# Mutating a nanobody against a four-helix bundle copper-binding protein

The target is a four-helix bundle copper-binding protein from Pseudomonadota: MPHEAKCPCKSNHEKENDMNRREMLMGVAAAAATITTGRAFAESHEHMDHTHMAHDHVSNPNQKLIDAAADCVSKAQLCLSHCIVSMGKGETDLAACANSASQVEATCATLQKLAALNSKRLAAYAKVAMDICKDCEEECKKTEKHPECKACMEACAACYKECKKLVG

The starting nanobody, numbered sequentially and not by an antibody scheme: QLQLVESGGGLVQPGGSLRLSCEASGFTSSNSLDGWYRQAPGKQRELVAYIFNESNIEYADSVKGRFTISRDNAKNTVYLQMNSLRPEDTAIYYCAKLLFYSGPEGELYWGKGTPVTVSS

This is the structural model for those sequences.
Amino acid sequence: MPHEAKCPCKSNHEKENDMNRREMLMGVAAAAATITTGRAFAESHEHMDHTHMAHDHVSNPNQKLIDAAADCVSKAQLCLSHCIVSMGKGETDLAACANSASQVEATCATLQKLAALNSKRLAAYAKVAMDICKDCEEECKKTEKHPECKACMEACAACYKECKKLVG
Amino acid sequence: QLQLVESGGGLVQPGGSLRLSCEASGFTSSNSLDGWYRQAPGKQRELVAYIFNESNIEYADSVKGRFTISRDNAKNTVYLQMNSLRPEDTAIYYCAKLLFYSGPEGELYWGKGTPVTVSS
């Protein structure tokens, strides 16, 4: 029995992979940038010669934070899964690491999106996010003999650093 | 008093289906990770599936495509729909709840277990 409207949506996401073609077309003509000596300013595309439209997506000023947050999401997911499997085998000392990893996963997923949007609320959110990353780093250090916890610890530390650059 | 009670186990033929339920009582928070584990005779207890939120659901490889975990927070109940059952799925099935934010280290609770036997 199809249960919820959510089930039908899953089959659609496979078809949406074809949307990548449109982005490739935007990226084709990258080559010949250096004829004009003037620098592009504010309204970039209107002043620039044709090369800035090739593969160029506008650089996000928060790209390092975006990358660190994405890595945190990935490593926290793996760490949480590992903790849950291991606790079933009797390693109940992993509950705190699991708790911290679950918070980092949610927090860093949001952090990544706000950073990508350059949200005016980013700095305030990053302030909370850096504390959650620090808590997770400290919990995962206690269980760092598990490679998944060590990787999560390191990702949290890196994300903390990027948040701190943003908030001072 | 915090309790997890499993139900829905029993004897079923290969290829059959069962739906396990785990009703939680005494818990006041819905912020938890809920899981199903199983232990076959003479084997170590293993994870079957867990659910934390709508986008954080995982299954053991041995049950992917056959089992579905879900939960109804209004009823404080977690379900495991088990389809296409095999003799290898014979085990005692336990639900578990890991409470987040209830203490510095989190808290893990276990149910008493419900036996499932898949046999001709």

All the structures and binding outcomes that follow are computed, and none has been measured.

## Round 1: E to P at position 105, G to K at position 106

The nanobody's CDR3 loop takes two mutations, E to P at position 105 and G to K at position 106. Computed binding goes down, so the starting design is kept.

The original residues only graze the target, E105 at its A96 and G106 at its A95 and N99, yet the variant has no reliable binding pose. Proline restricts the backbone, as does replacing glycine, so the loop may have lost a shape it needs. Either mutation could be responsible.

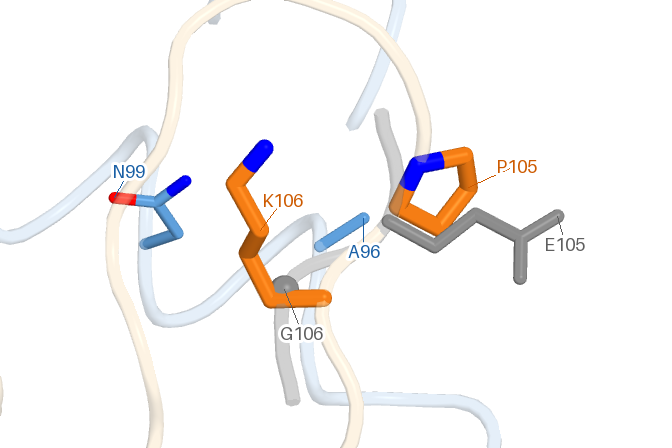
E to P at position 105 and G to K at position 106, with old side chains in gray, new ones in orange, and target A96 and N99 in blue. These views use one predicted model apiece and draw its polar contacts as dashes; a bond that most other predictions lack is treated as absent in the text.

## Round 2: F to N at position 52, L to Y at position 98

Combining F to N at position 52, in CDR2, with L to Y at position 98, in CDR3, is predicted to impair binding severely. Neither is kept.

In the starting nanobody, F52 rests against target S102 and L98 against target A95. The variant cannot be placed on the target with confidence. Tyrosine may be too bulky for the leucine's space, or asparagine may cover too little surface, but this round cannot separate the two effects.

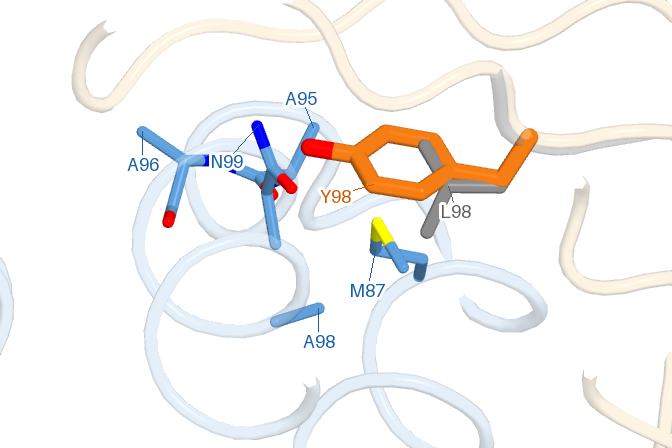
L to Y at position 98, with the variant overlaid on the earlier pose, alongside target M87, A95, A96, A98 and N99.

## Round 3: F to H at position 52

On its own, F to H at position 52 leaves computed binding about the same, and the starting design remains the best so far.

Histidine only brushes target S102, where phenylalanine sits snugly. The pose shifts, and the nanobody's framework residue R45 comes to lie against target G88. Either close packing at position 52 matters little, or the new contact offsets its loss.

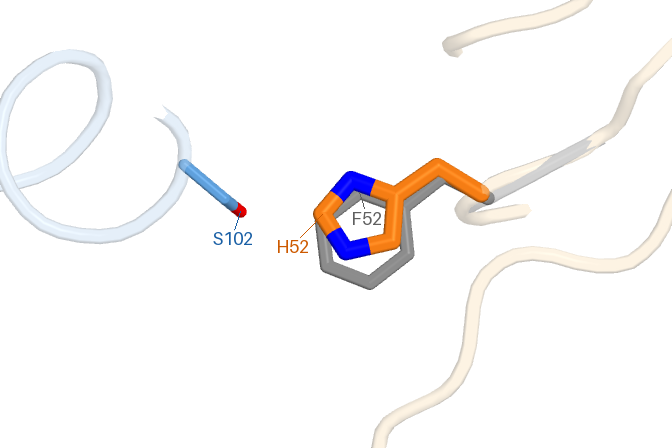
F to H at position 52 beside target S102, with the old binder overlaid on the new pose.

## Round 4: F to Y at position 100

With F to Y at position 100, in CDR3, the design comes out far behind in the prediction and is set aside.

The nanobody's F100 lies against A98, N99 and S102 on a target helix. Tyrosine adds only a hydroxyl group, yet no dependable pose remains. The ring probably occupies a close-fitting site with no room for that group, or no hydrogen-bond partner to repay the cost of burying it.

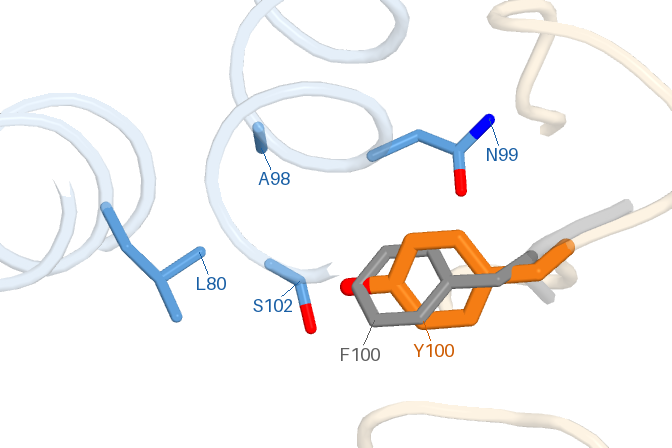
F to Y at position 100, shown with target L80, A98, N99 and S102.

## Round 5: L to D at position 98, F to S at position 100

Next come L to D at position 98 and F to S at position 100. Computed binding goes down sharply, and both are discarded.

The original CDR3 side chains together cover target A95, A98, N99 and S102, whereas the variant's placement is uncertain. Alanines offer small nonpolar surfaces that suit leucine and phenylalanine. A charged aspartate and a short serine would plausibly cover them poorly, though each one's share of the loss is unknown.

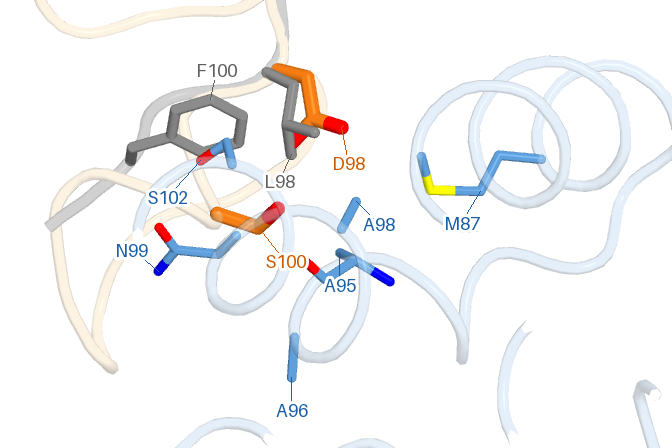
L to D at position 98 and F to S at position 100, overlaid on the earlier pose with target M87, A95, A96, A98, N99 and S102.

## Round 6: L to T at position 108

The CDR3 mutation L to T at position 108 is predicted to impair binding greatly, so leucine stays.

The nanobody's L108 nestles against target M87, a natural pairing of hydrophobic side chains. With threonine, the prediction gives no trustworthy pose. Being shorter, more polar and branched close to the backbone, threonine may fail to reach the methionine or to support the loop.

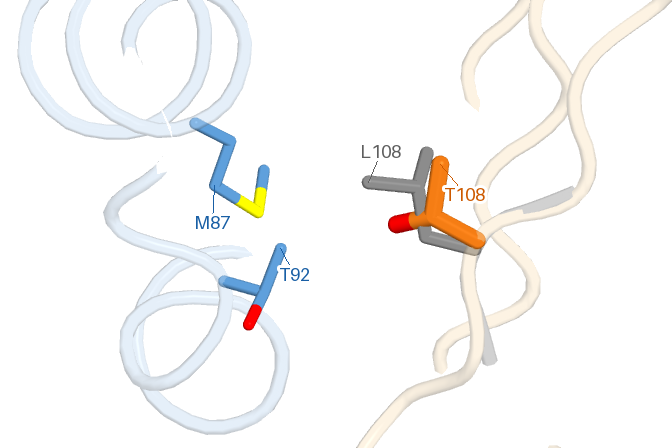
L to T at position 108, overlaid on the earlier pose with target M87 and T92.

## Round 7: N to S at position 53, P to G at position 104

This round pairs N to S at position 53, in CDR2, with P to G at position 104, in CDR3. The variant comes out ahead in the prediction and becomes the best design so far.

Position 53 has no consistent target contact before or after. The nanobody's P104 only skims target A96 and E139, while G104 makes a backbone hydrogen bond to target N99. The pose shifts, loosening the nanobody's L108 from target M87. Glycine's flexibility may let the backbone turn toward N99, but a contribution from the serine cannot be excluded.

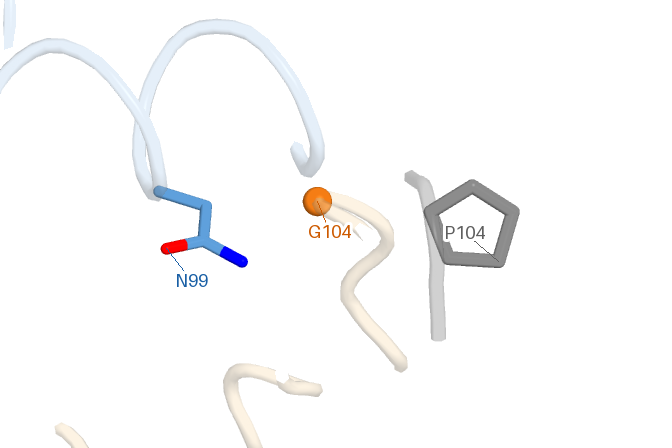
P to G at position 104, shown with target N99.

## Round 8: E to D at position 54, Y to R at position 101

When the new design takes E to D at position 54 and Y to R at position 101, computed binding goes down steeply. The round 7 design stands.

In CDR2, E54 has no lasting contact with the target, while in CDR3, Y101 makes a backbone hydrogen bond to target N99. The variant lacks a convincing pose. Arginine could in principle make the same backbone bond, so the tyrosine side chain may help shape the loop, although the mutation at position 54 could also contribute.

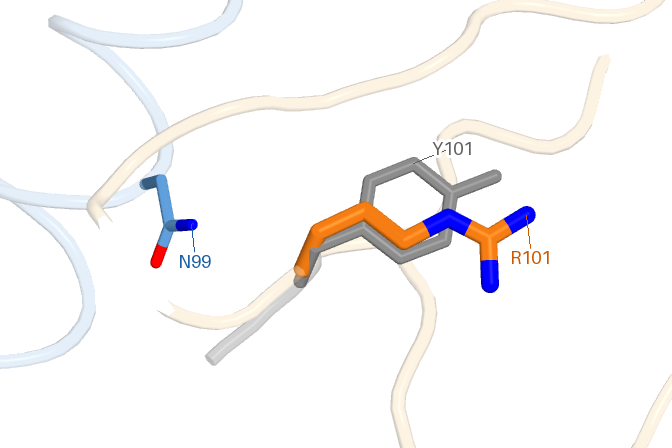
Y to R at position 101, overlaid on the earlier pose with target N99.

## Round 9: E to G at position 105

A single CDR3 mutation, E to G at position 105, is predicted to improve binding and joins the best design so far.

By this stage the nanobody's E105 makes a backbone hydrogen bond to target N99, and G105 preserves it. The pose shifts and the neighbouring G104 loses its bond to N99, so added contacts do not explain the gain. Glycine may ease strain in the loop or remove an unhelpful charge.

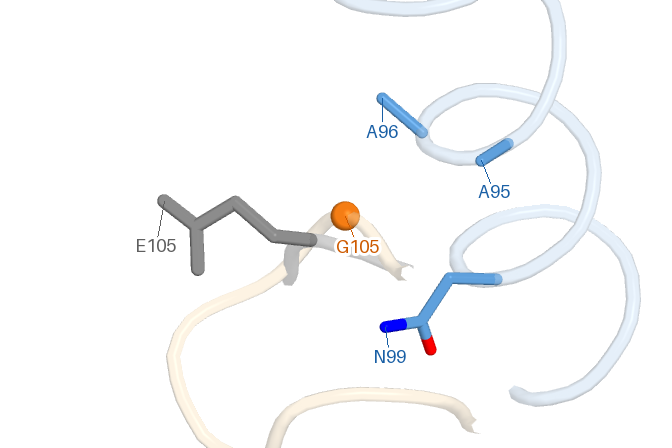
E to G at position 105 with target A95, A96 and N99, the old binder overlaid on the new pose.

## Round 10: S to G at position 30, L to M at position 99

Together, S to G at position 30, in CDR1, and L to M at position 99, in CDR3, come out roughly level in the prediction. Neither is carried forward.

Neither position engages the target consistently in either form. A shift in pose lets the nanobody's N56 hydrogen-bond to the target's E105, as it does in the starting design. Regaining this bond brings no evident benefit, perhaps because water satisfies those groups about as well.

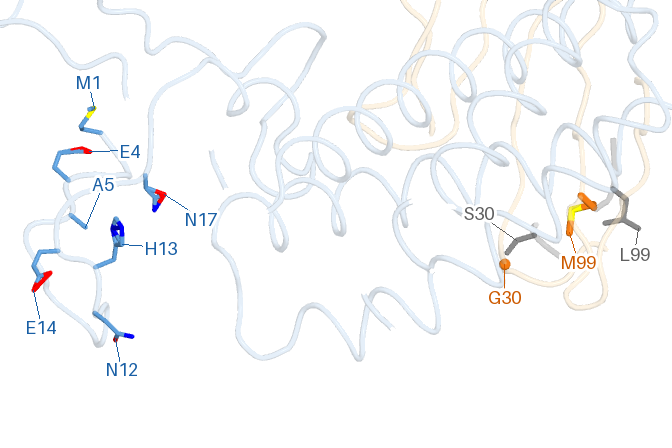
S to G at position 30 and L to M at position 99, drawn with target residues including M1, E4, H13 and N17.

## Round 11: S to G at position 30, L to W at position 108

Here S to G at position 30 is paired with L to W at position 108. The variant comes out behind in the prediction, leaving the round 9 design in place.

Position 30 still has no steady contact. The nanobody's L108 meets target M87 only lightly at this point, whereas W108 presses against both I84 and M87. However, the pose shifts and framework residue W110 loses its contact with target G88. Since G30 also appears in the neutral round 10, tryptophan is the likelier cause: its bulk may gain local contact at the expense of the overall fit.

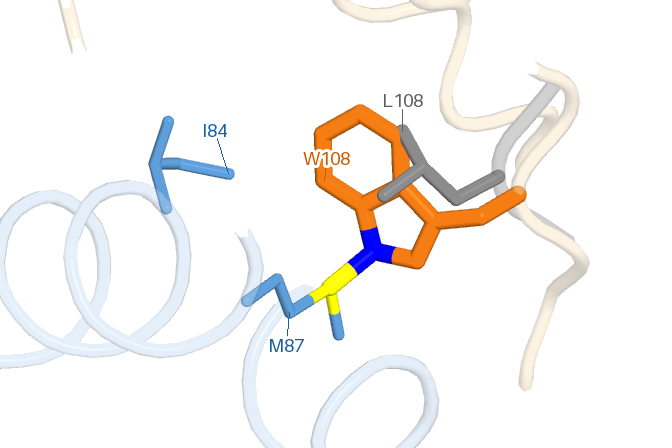
L to W at position 108, shown with target I84 and M87.

## Round 12: N to H at position 31, F to Q at position 100

The mutations N to H at position 31 and F to Q at position 100 are predicted to impair binding heavily, and both are dropped.

Position 31, in CDR1, forms no stable target contact either way. The nanobody's F100 covers target A98 and N99. In a different pose, Q100 lies against N99 and hydrogen-bonds to target Q103, but no longer covers A98. A new polar bond seems a poor substitute for the ring's nonpolar fit, though the histidine's effect is not tested separately.

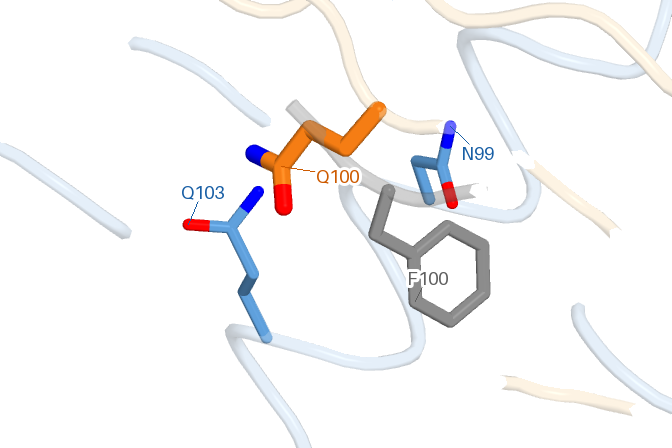
F to Q at position 100 with target N99 and Q103, the old binder overlaid on the new pose.

## Round 13: F to L at position 100, G to N at position 105

After F to L at position 100 and G to N at position 105, computed binding goes down a long way. The round 9 design is retained.

Both mutations alter CDR3 residues that meet target N99: F100 by packing, which extends to A98, and G105 by a backbone hydrogen bond. No reliable pose emerges for the variant. Leucine is hydrophobic but lacks the flat ring, and asparagine is less flexible than glycine, so either could upset the fit.

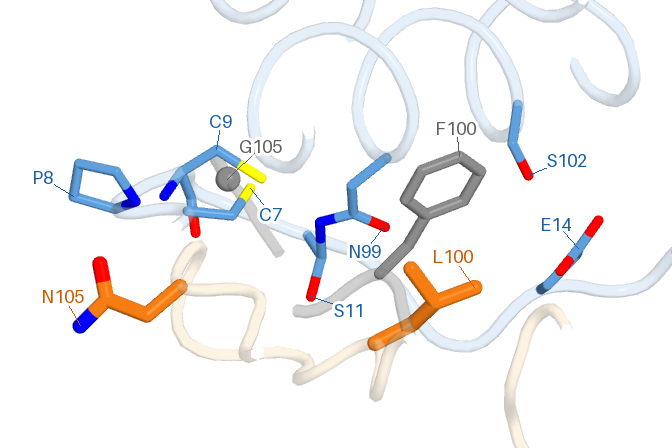
F to L at position 100 and G to N at position 105, drawn with target residues including C7, P8, C9, N99 and S102.

## Round 14: S to Y at position 32

Computed binding is essentially unchanged by S to Y at position 32, in CDR1, and the mutation is not adopted.

Although the pose shifts, neither side chain holds a contact with the target. The added aromatic surface apparently finds nothing there to rest against.

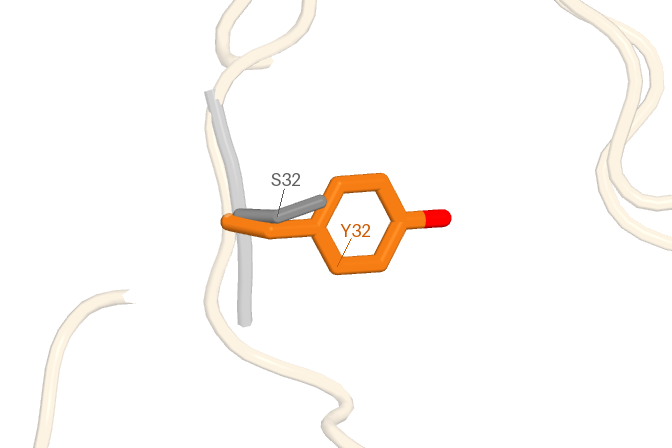
S to Y at position 32, with the old binder overlaid on the new pose and no target residue near enough to draw.

## Round 15: F to L at position 52, E to Y at position 58

Two CDR2 mutations, F to L at position 52 and E to Y at position 58, are predicted to improve binding over the round 9 design. Both are kept.

The nanobody's L52 makes only glancing contact with target L80 and S102, replacing the firmer contact of F52 with S102. Meanwhile, Y58 settles against target S81, which E58 scarcely reaches, and in the shifted pose the nanobody's Y50 gains contact with target L80. The new ring may cover the helix better than glutamate, and the smaller leucine may let CDR2 sit closer. The credit belongs to the pair.

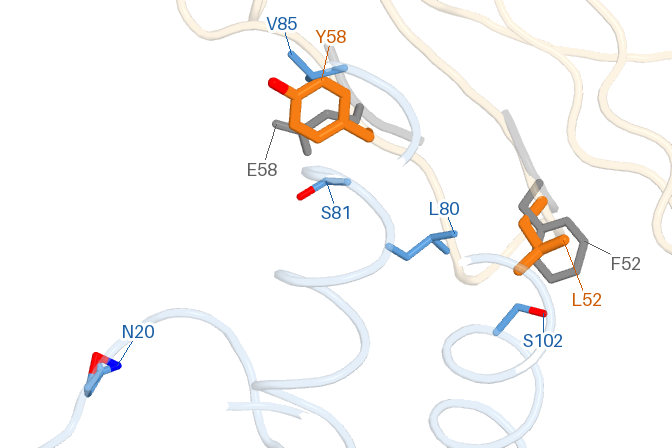
F to L at position 52 and E to Y at position 58, shown with target N20, L80, S81, V85 and S102.

## The resulting design

The best design overall is the one from round 15: QLQLVESGGGLVQPGGSLRLSCEASGFTSSNSLDGWYRQAPGKQRELVAYILSESNIYYADSVKGRFTISRDNAKNTVYLQMNSLRPEDTAIYYCAKLLFYSGGGGELYWGKGTPVTVSS

It carries F to L at position 52, N to S at position 53, E to Y at position 58, P to G at position 104 and E to G at position 105. It comes out far ahead of the starting design in the prediction, and its interface is modelled with confidence.

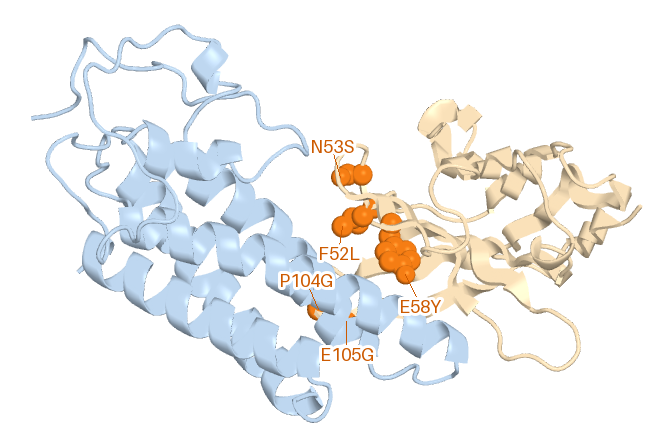
The final complex, with the target in pale blue, the binder in pale orange and the side chains that differ from the start as orange spheres.

## What this target wants from a binder

The predictions favor hydrophobic and aromatic side chains over the target's helical surface from L80 to G88. The nanobody's L33, L47 and Y50 surround target I84 and between them reach L80, S81 and V85, while its Y58 also lies on S81. Framework residues Y37 and W110 cover target G88, with Y37 hydrogen-bonding to the backbone of I84. The nanobody's L98 and L108 meet target M87, and at position 108 a medium-sized hydrophobic side chain appears to fit best.

Around target A98 and N99, the predictions favor phenylalanine at binder position 100 and a CDR3 that makes backbone hydrogen bonds to N99, here from Y101 and G105. The preferred loop has glycines at positions 104 and 105, though only the latter is tested alone. Position 52 is more forgiving, accepting histidine or, alongside Y58, leucine.

The predictions argue against replacing the binder's F100, even with tyrosine, and against threonine at position 108. Paired mutations also cast doubt on tryptophan at 108, tyrosine or aspartate at 98, arginine at 101 and a stiffer backbone at 105 and 106. An extra contact is no guarantee of better computed binding, so judge each one by what happens to the rest of the interface.